Student: The target is bis(5'-nucleosyl)-tetraphosphatase [asymmetrical] from Waddlia chondrophila.

Target sequence: MSLEVSYGIIPFRRLKRSIEILLIQHHAGHWSFPKGGAEPSEHPIDAAQRELREETGLEIKRLIIPEDTLCEHYFFNRGNDKVQKRVEYFIAEVEGELDIQIEEIRDSIWLSPEKIEDQATFPESKRICRRVIDLLMQL

Starting minibinder: DRILDIIDSNGVMDELEFELFEVYEETLDPEKVRKLFEANVGDFEDFFEKHGLDPDEVLESLLEFLKDQAANVNEPED

Tutor: All structures and outcomes here come from prediction, not experiment.

Student: The first candidate is D14N+E22D+F65V+E77L. In binder helix 2, D14 pairs with target R86 and E22 grazes K82; F65 in helix 4 rests on target H73 and F75, and E77 in the tail pairs with target R78. True or false: predicted binding changes very little.

Tutor: False; it deteriorates sharply, leaving no reliable pose. Losing two salt bridges and an aromatic contact may be too much, but the causes can't be separated.

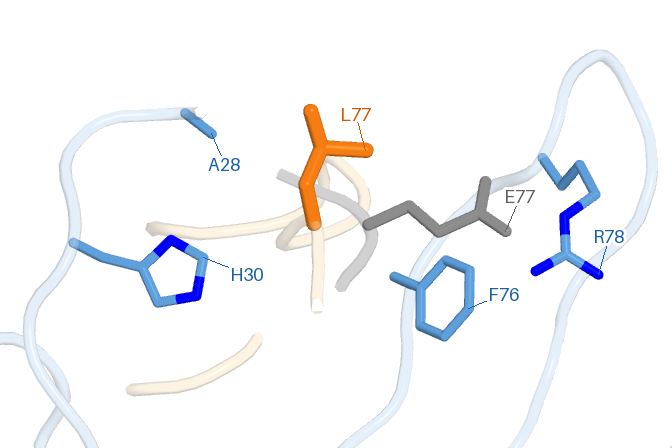
E77L near target H30, F76 and R78, with the old side chain gray, the new one orange and target residues blue. These views use one predicted model apiece and draw its polar contacts as dashes; only those that persist from model to model count as bonds in the text.

Student: Is D8A+D14K+N72D+E77D tolerated? D8 in helix 1 touches target H73 and pairs with R127, N72 in helix 4 brushes target P123, and D14 and E77 hold their arginines.

Tutor: No, predicted affinity collapses, and no convincing complex forms. Possibly the lysine repels target R86, while alanine gives up the R127 bridge.

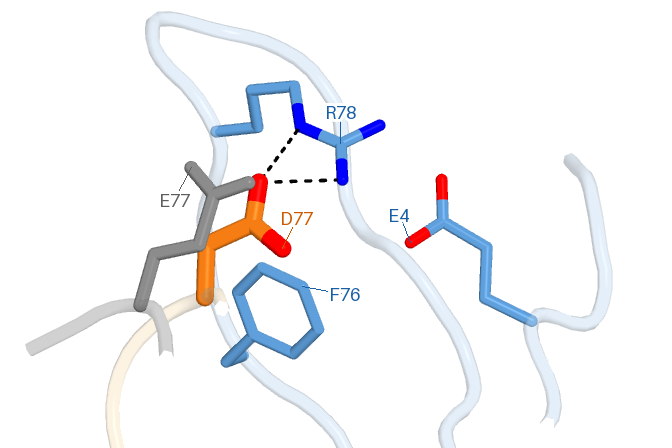
E77D with target E4, F76 and R78.

Student: E15 in helix 2 lies against target M1. Would swapping the parent for E15L improve our hit?

Tutor: No, it's a major predicted setback, with no trustworthy pose. That one contact doesn't explain so large an effect.

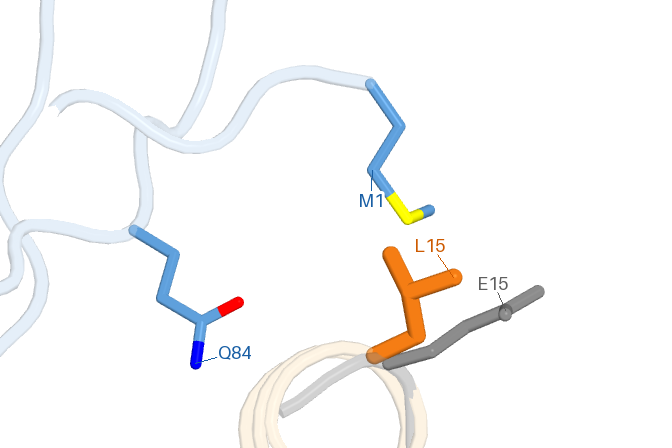
E15L with target M1 and Q84.

Student: Would L4F+S9A+E15R+E77D leave binding unaffected? In helix 1, L4 leans on target R127 and S9 hydrogen-bonds to target T69 and R131; E15 and E77 still touch target M1 and R78.

Tutor: No, predicted binding drops steeply, and the binder's placement is uncertain. Replacing E15 is again suspect, though the other substitutions could contribute.

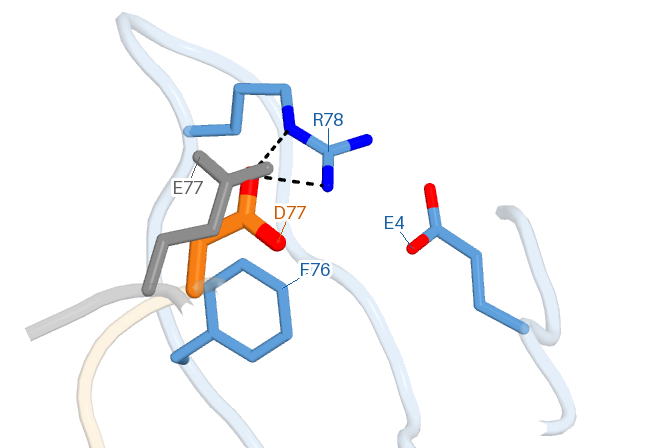
E77D beside target E4, F76 and R78.

Student: Could E22D+E77D tighten the hold? E22 only skims target K82, while E77 touches target F76 and R78.

Tutor: No, the modelled hold stays similar, so we keep the parent. D22 gains a salt bridge to K82, and D77 retains the glutamate's contacts. These shorter acids probably weren't what undermined the earlier candidates.

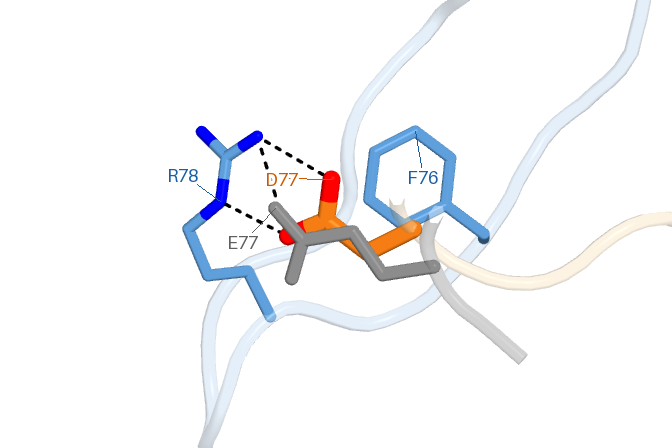
E77D with target F76 and R78.

Student: Take S9R+E17Y+E77D+D78Q. S9 bonds to target T69 and R131, E17 in helix 2 to H73, and the tail's E77 and D78 pair with target R78 and K35. True or false: this binds less well than the parent.

Tutor: False; it's predicted to bind about as well, and isn't adopted. R9 pairs with target D68, Y17 packs on H73, D77 switches to K85, and Q78 meets Y74 and F122. The new contacts may simply offset those lost.

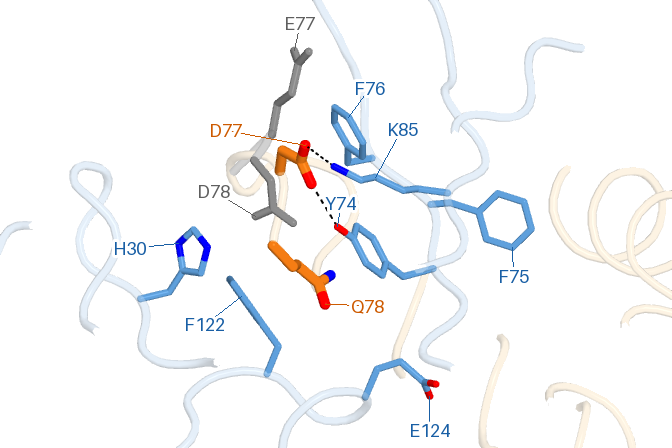
D78Q and E77D near target H30, Y74, K85 and F122, with the old binder overlaid on the new pose.

Student: F21 in helix 2 sits against target F75 and K82. True or false: F21L changes binding very little.

Tutor: True, by prediction, and the parent stays. Leucine reaches both residues, suggesting that a nonpolar side chain suffices without a ring.

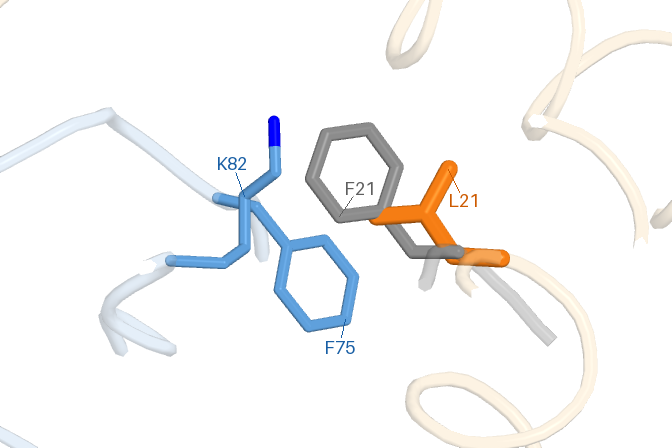
F21L with target F75 and K82.

Student: Is D8E+F21K tolerated? D8 bridges to target R127, and F21 covers target F75 and K82.

Tutor: No, much of the predicted affinity goes, along with any dependable pose. Lysine would put a positive charge beside K82 and the nonpolar F75, although the longer acid at 8 may share responsibility.

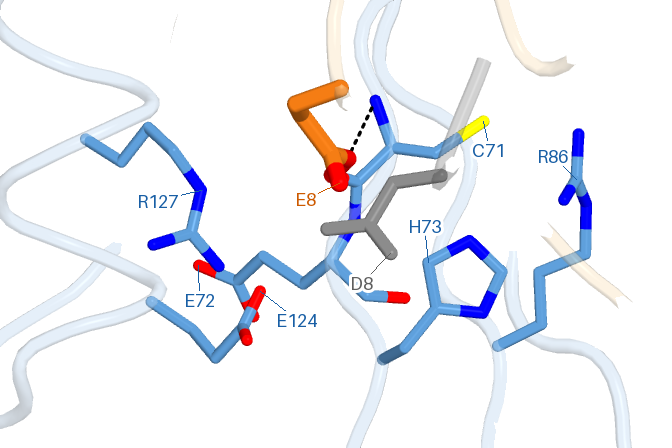
D8E with target H73, R86, E124 and R127.

Student: Would D14E+F21R+Q69W+E75K improve our hit? D14 pairs with target R86 and F21 touches F75. In helix 4, Q69 bonds to target F75's backbone, and E75 lies by target F122 and E124.

Tutor: No, the prediction is far worse, with no credible docking. A positive charge at 21 is again plausible trouble, as is tryptophan's bulk, but neither is isolated.

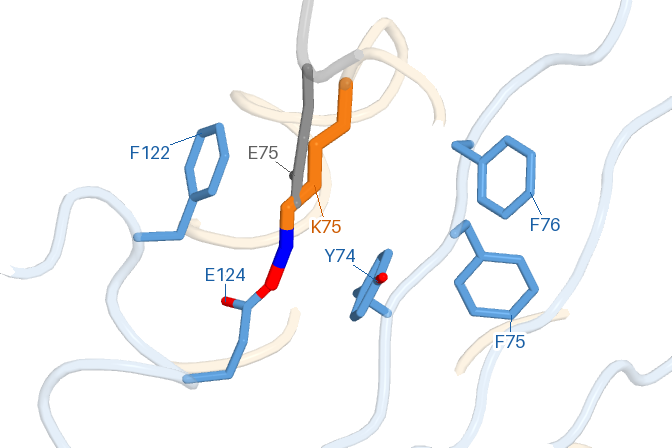
E75K with target Y74, F122 and E124.

Student: D5 in helix 1 pairs with target R127 and touches R131. Would D5N leave binding unaffected?

Tutor: No, predicted binding rises, and this becomes the parent. N5 hydrogen-bonds to R127 and packs on both arginines, while binder D1 picks up R127 and a salt bridge to R130. A neutral amide may let helix 1 settle better along this basic patch.

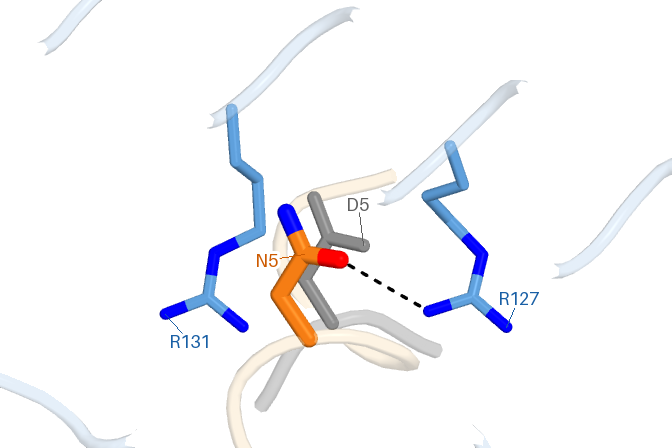
D5N with target R127 and R131.

Student: V73 in helix 4 touches target F76 and shares a backbone hydrogen bond with N77. Could V73I tighten the hold?

Tutor: Yes, the computed hold is tighter, so we carry it forward. Isoleucine packs on both F76 and N77, its extra carbon perhaps fitting this strand better in the current pose.

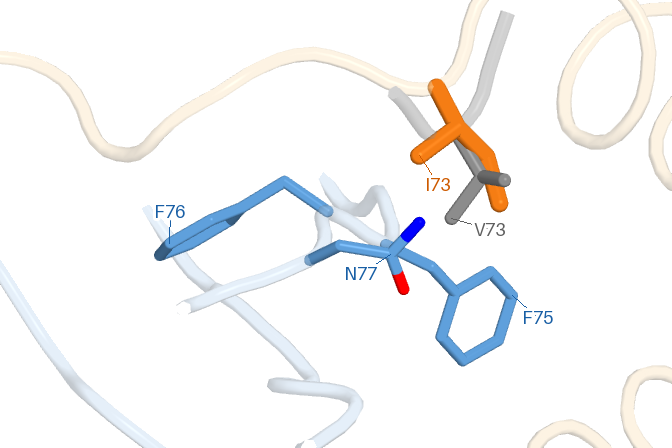
V73I with target F75, F76 and N77.

Student: Consider D14F+P76Y. D14 pairs with target R86 and bonds through its backbone to Q84; P76 in the tail now hardly reaches target F76. True or false: this binds less well than the parent.

Tutor: False; it's predicted to bind better, and both substitutions stay. F14 spreads over target L3, H73, Q84 and R86, while Y76 joins target Y74, F76 and F122. The added packing seems to outweigh the lost salt bridge, though neither ring can take sole credit.

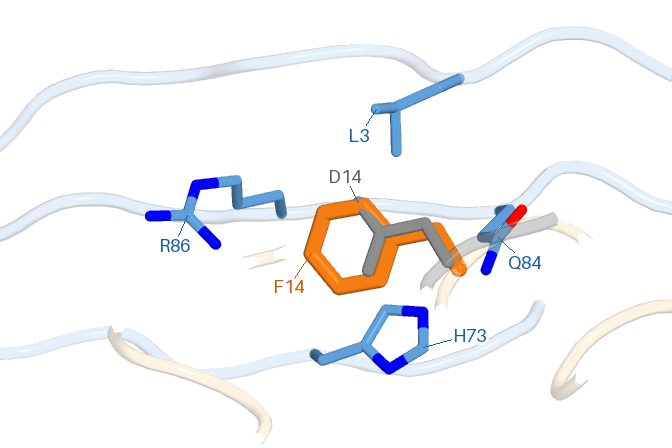
D14F with target L3, H73, Q84 and R86.

Student: Now D8I+S9D+N74D+E77P. D8 pairs with target R127 but sits near acidic E124, and S9 bonds to target T69. N74 in helix 4 bonds to target N77, and E77 touches target H30 and Y74. True or false: binding changes very little.

Tutor: False; predicted binding improves, giving a new parent. I8 packs on target C71, E72 and H73, and D9 bonds to C71's backbone and pairs with R131. D74 keeps its hydrogen bond, and P77 rests on target A28, H30 and F122. Moving the acid from 8 to 9 may relieve repulsion while keeping an arginine partner, but the gain belongs to the set.

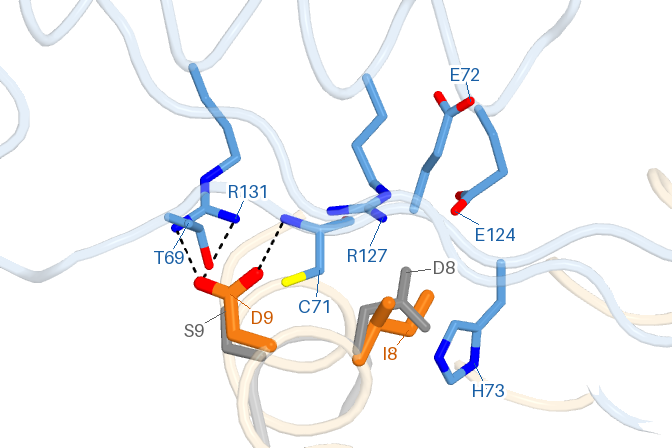
D8I and S9D with target C71, H73, E124, R127 and R131.

Student: Is N5Y+F18Q+E22R+Q69L tolerated? N5 and Q69 hydrogen-bond to target R127 and F75 respectively. F18 in helix 2 covers target M1, F75 and Q84, and E22 grazes target K82.

Tutor: No, predicted affinity falls heavily. Y5 and L69 still pack but lose those hydrogen bonds, Q18 bonds to M1 and Q84 but leaves F75, and R22 finds no steady partner. These losses probably add up.

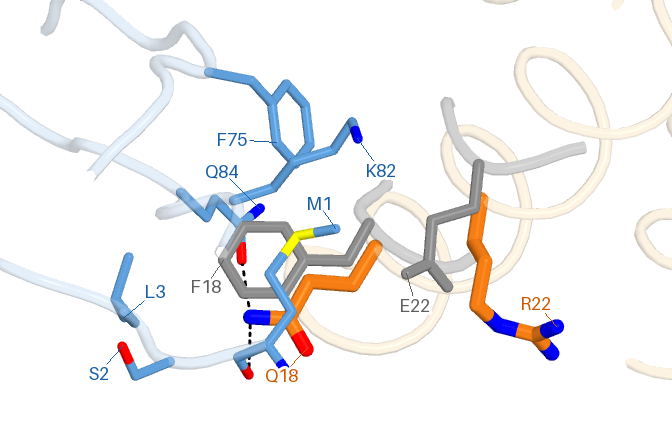
F18Q and E22R with target M1, F75, K82 and Q84.

Student: Would F18N alone improve our hit, replacing that ring against target M1, F75 and Q84?

Tutor: No, it's a predicted setback, though a milder one. N18 touches only M1. Both amides tried here lose F75, suggesting that the position needs a large nonpolar group.

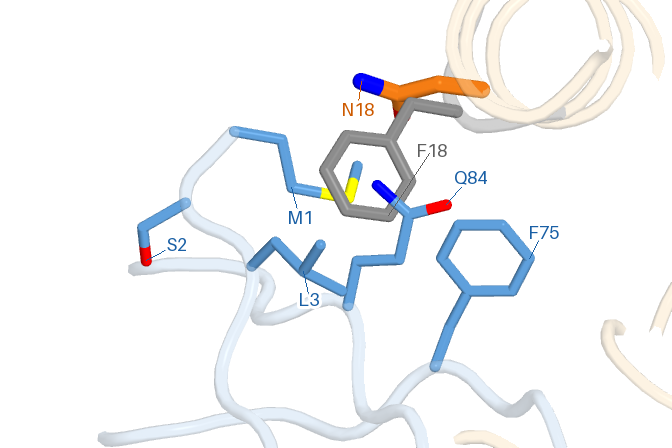
F18N with target M1, F75 and Q84.

Student: I73 now touches target F75, F76 and N77. Would I73V leave binding unaffected?

Tutor: Yes, essentially unaffected in the prediction, so the parent stands. Valine keeps F75 and F76 but loses N77. Isoleucine's earlier advantage may depend on its surroundings, which have since changed.

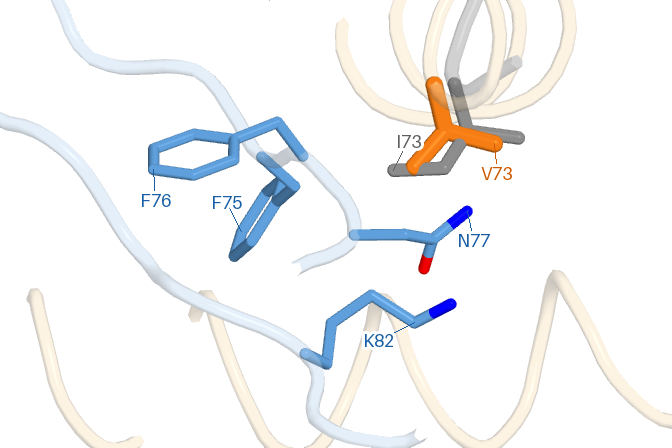
I73V with target F75, F76 and N77.

Student: Which design comes out best overall?

Tutor: The one carrying D5N+D8I+S9D+D14F+V73I+N74D+P76Y+E77P, which has a confidently modelled interface and is predicted to bind far better than the start.

Its sequence: DRILNIIIDNGVMFELEFELFEVYEETLDPEKVRKLFEANVGDFEDFFEKHGLDPDEVLESLLEFLKDQAANIDEYPD

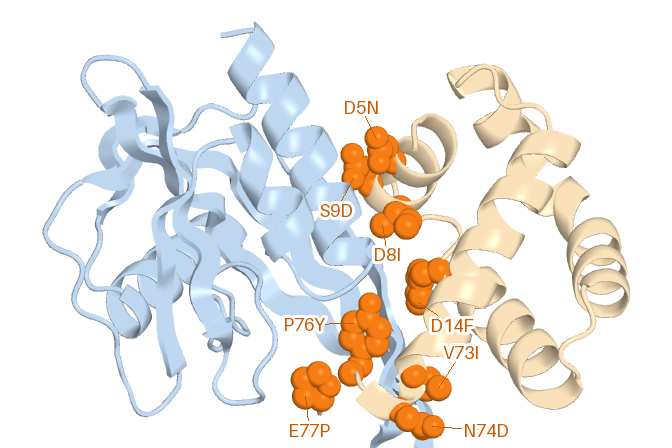
The whole final complex, with the target pale blue, the binder pale orange and side chains that differ from the start as orange spheres.

Student: So what does this target want from a binder?

Tutor: The predictions favor nonpolar cover for its exposed strands. Binder F18, F21, F65, Q69 and I73 surround target F75; leucine serves at 21 and, in the final setting, valine at 73. They also favor, as parts of combinations, isoleucine at 8 against target C71 to H73, phenylalanine at 14 against L3 and Q84, and tyrosine at 76 with proline at 77 around target F122.

Along the target's arginine-rich helix, the favored arrangement is a neutral amide at binder 5, with acids at 1 and 9 meeting R130 and R131. An extra salt bridge is no guarantee of a gain.

They argue against small polar residues at binder 18 and against replacing E15, although its role is unexplained. More tentatively, since the evidence comes from combinations, avoid positive charge at 14 or 21, near target R86 and K82, and preserve the hydrogen bond from binder Q69 to the backbone of target F75.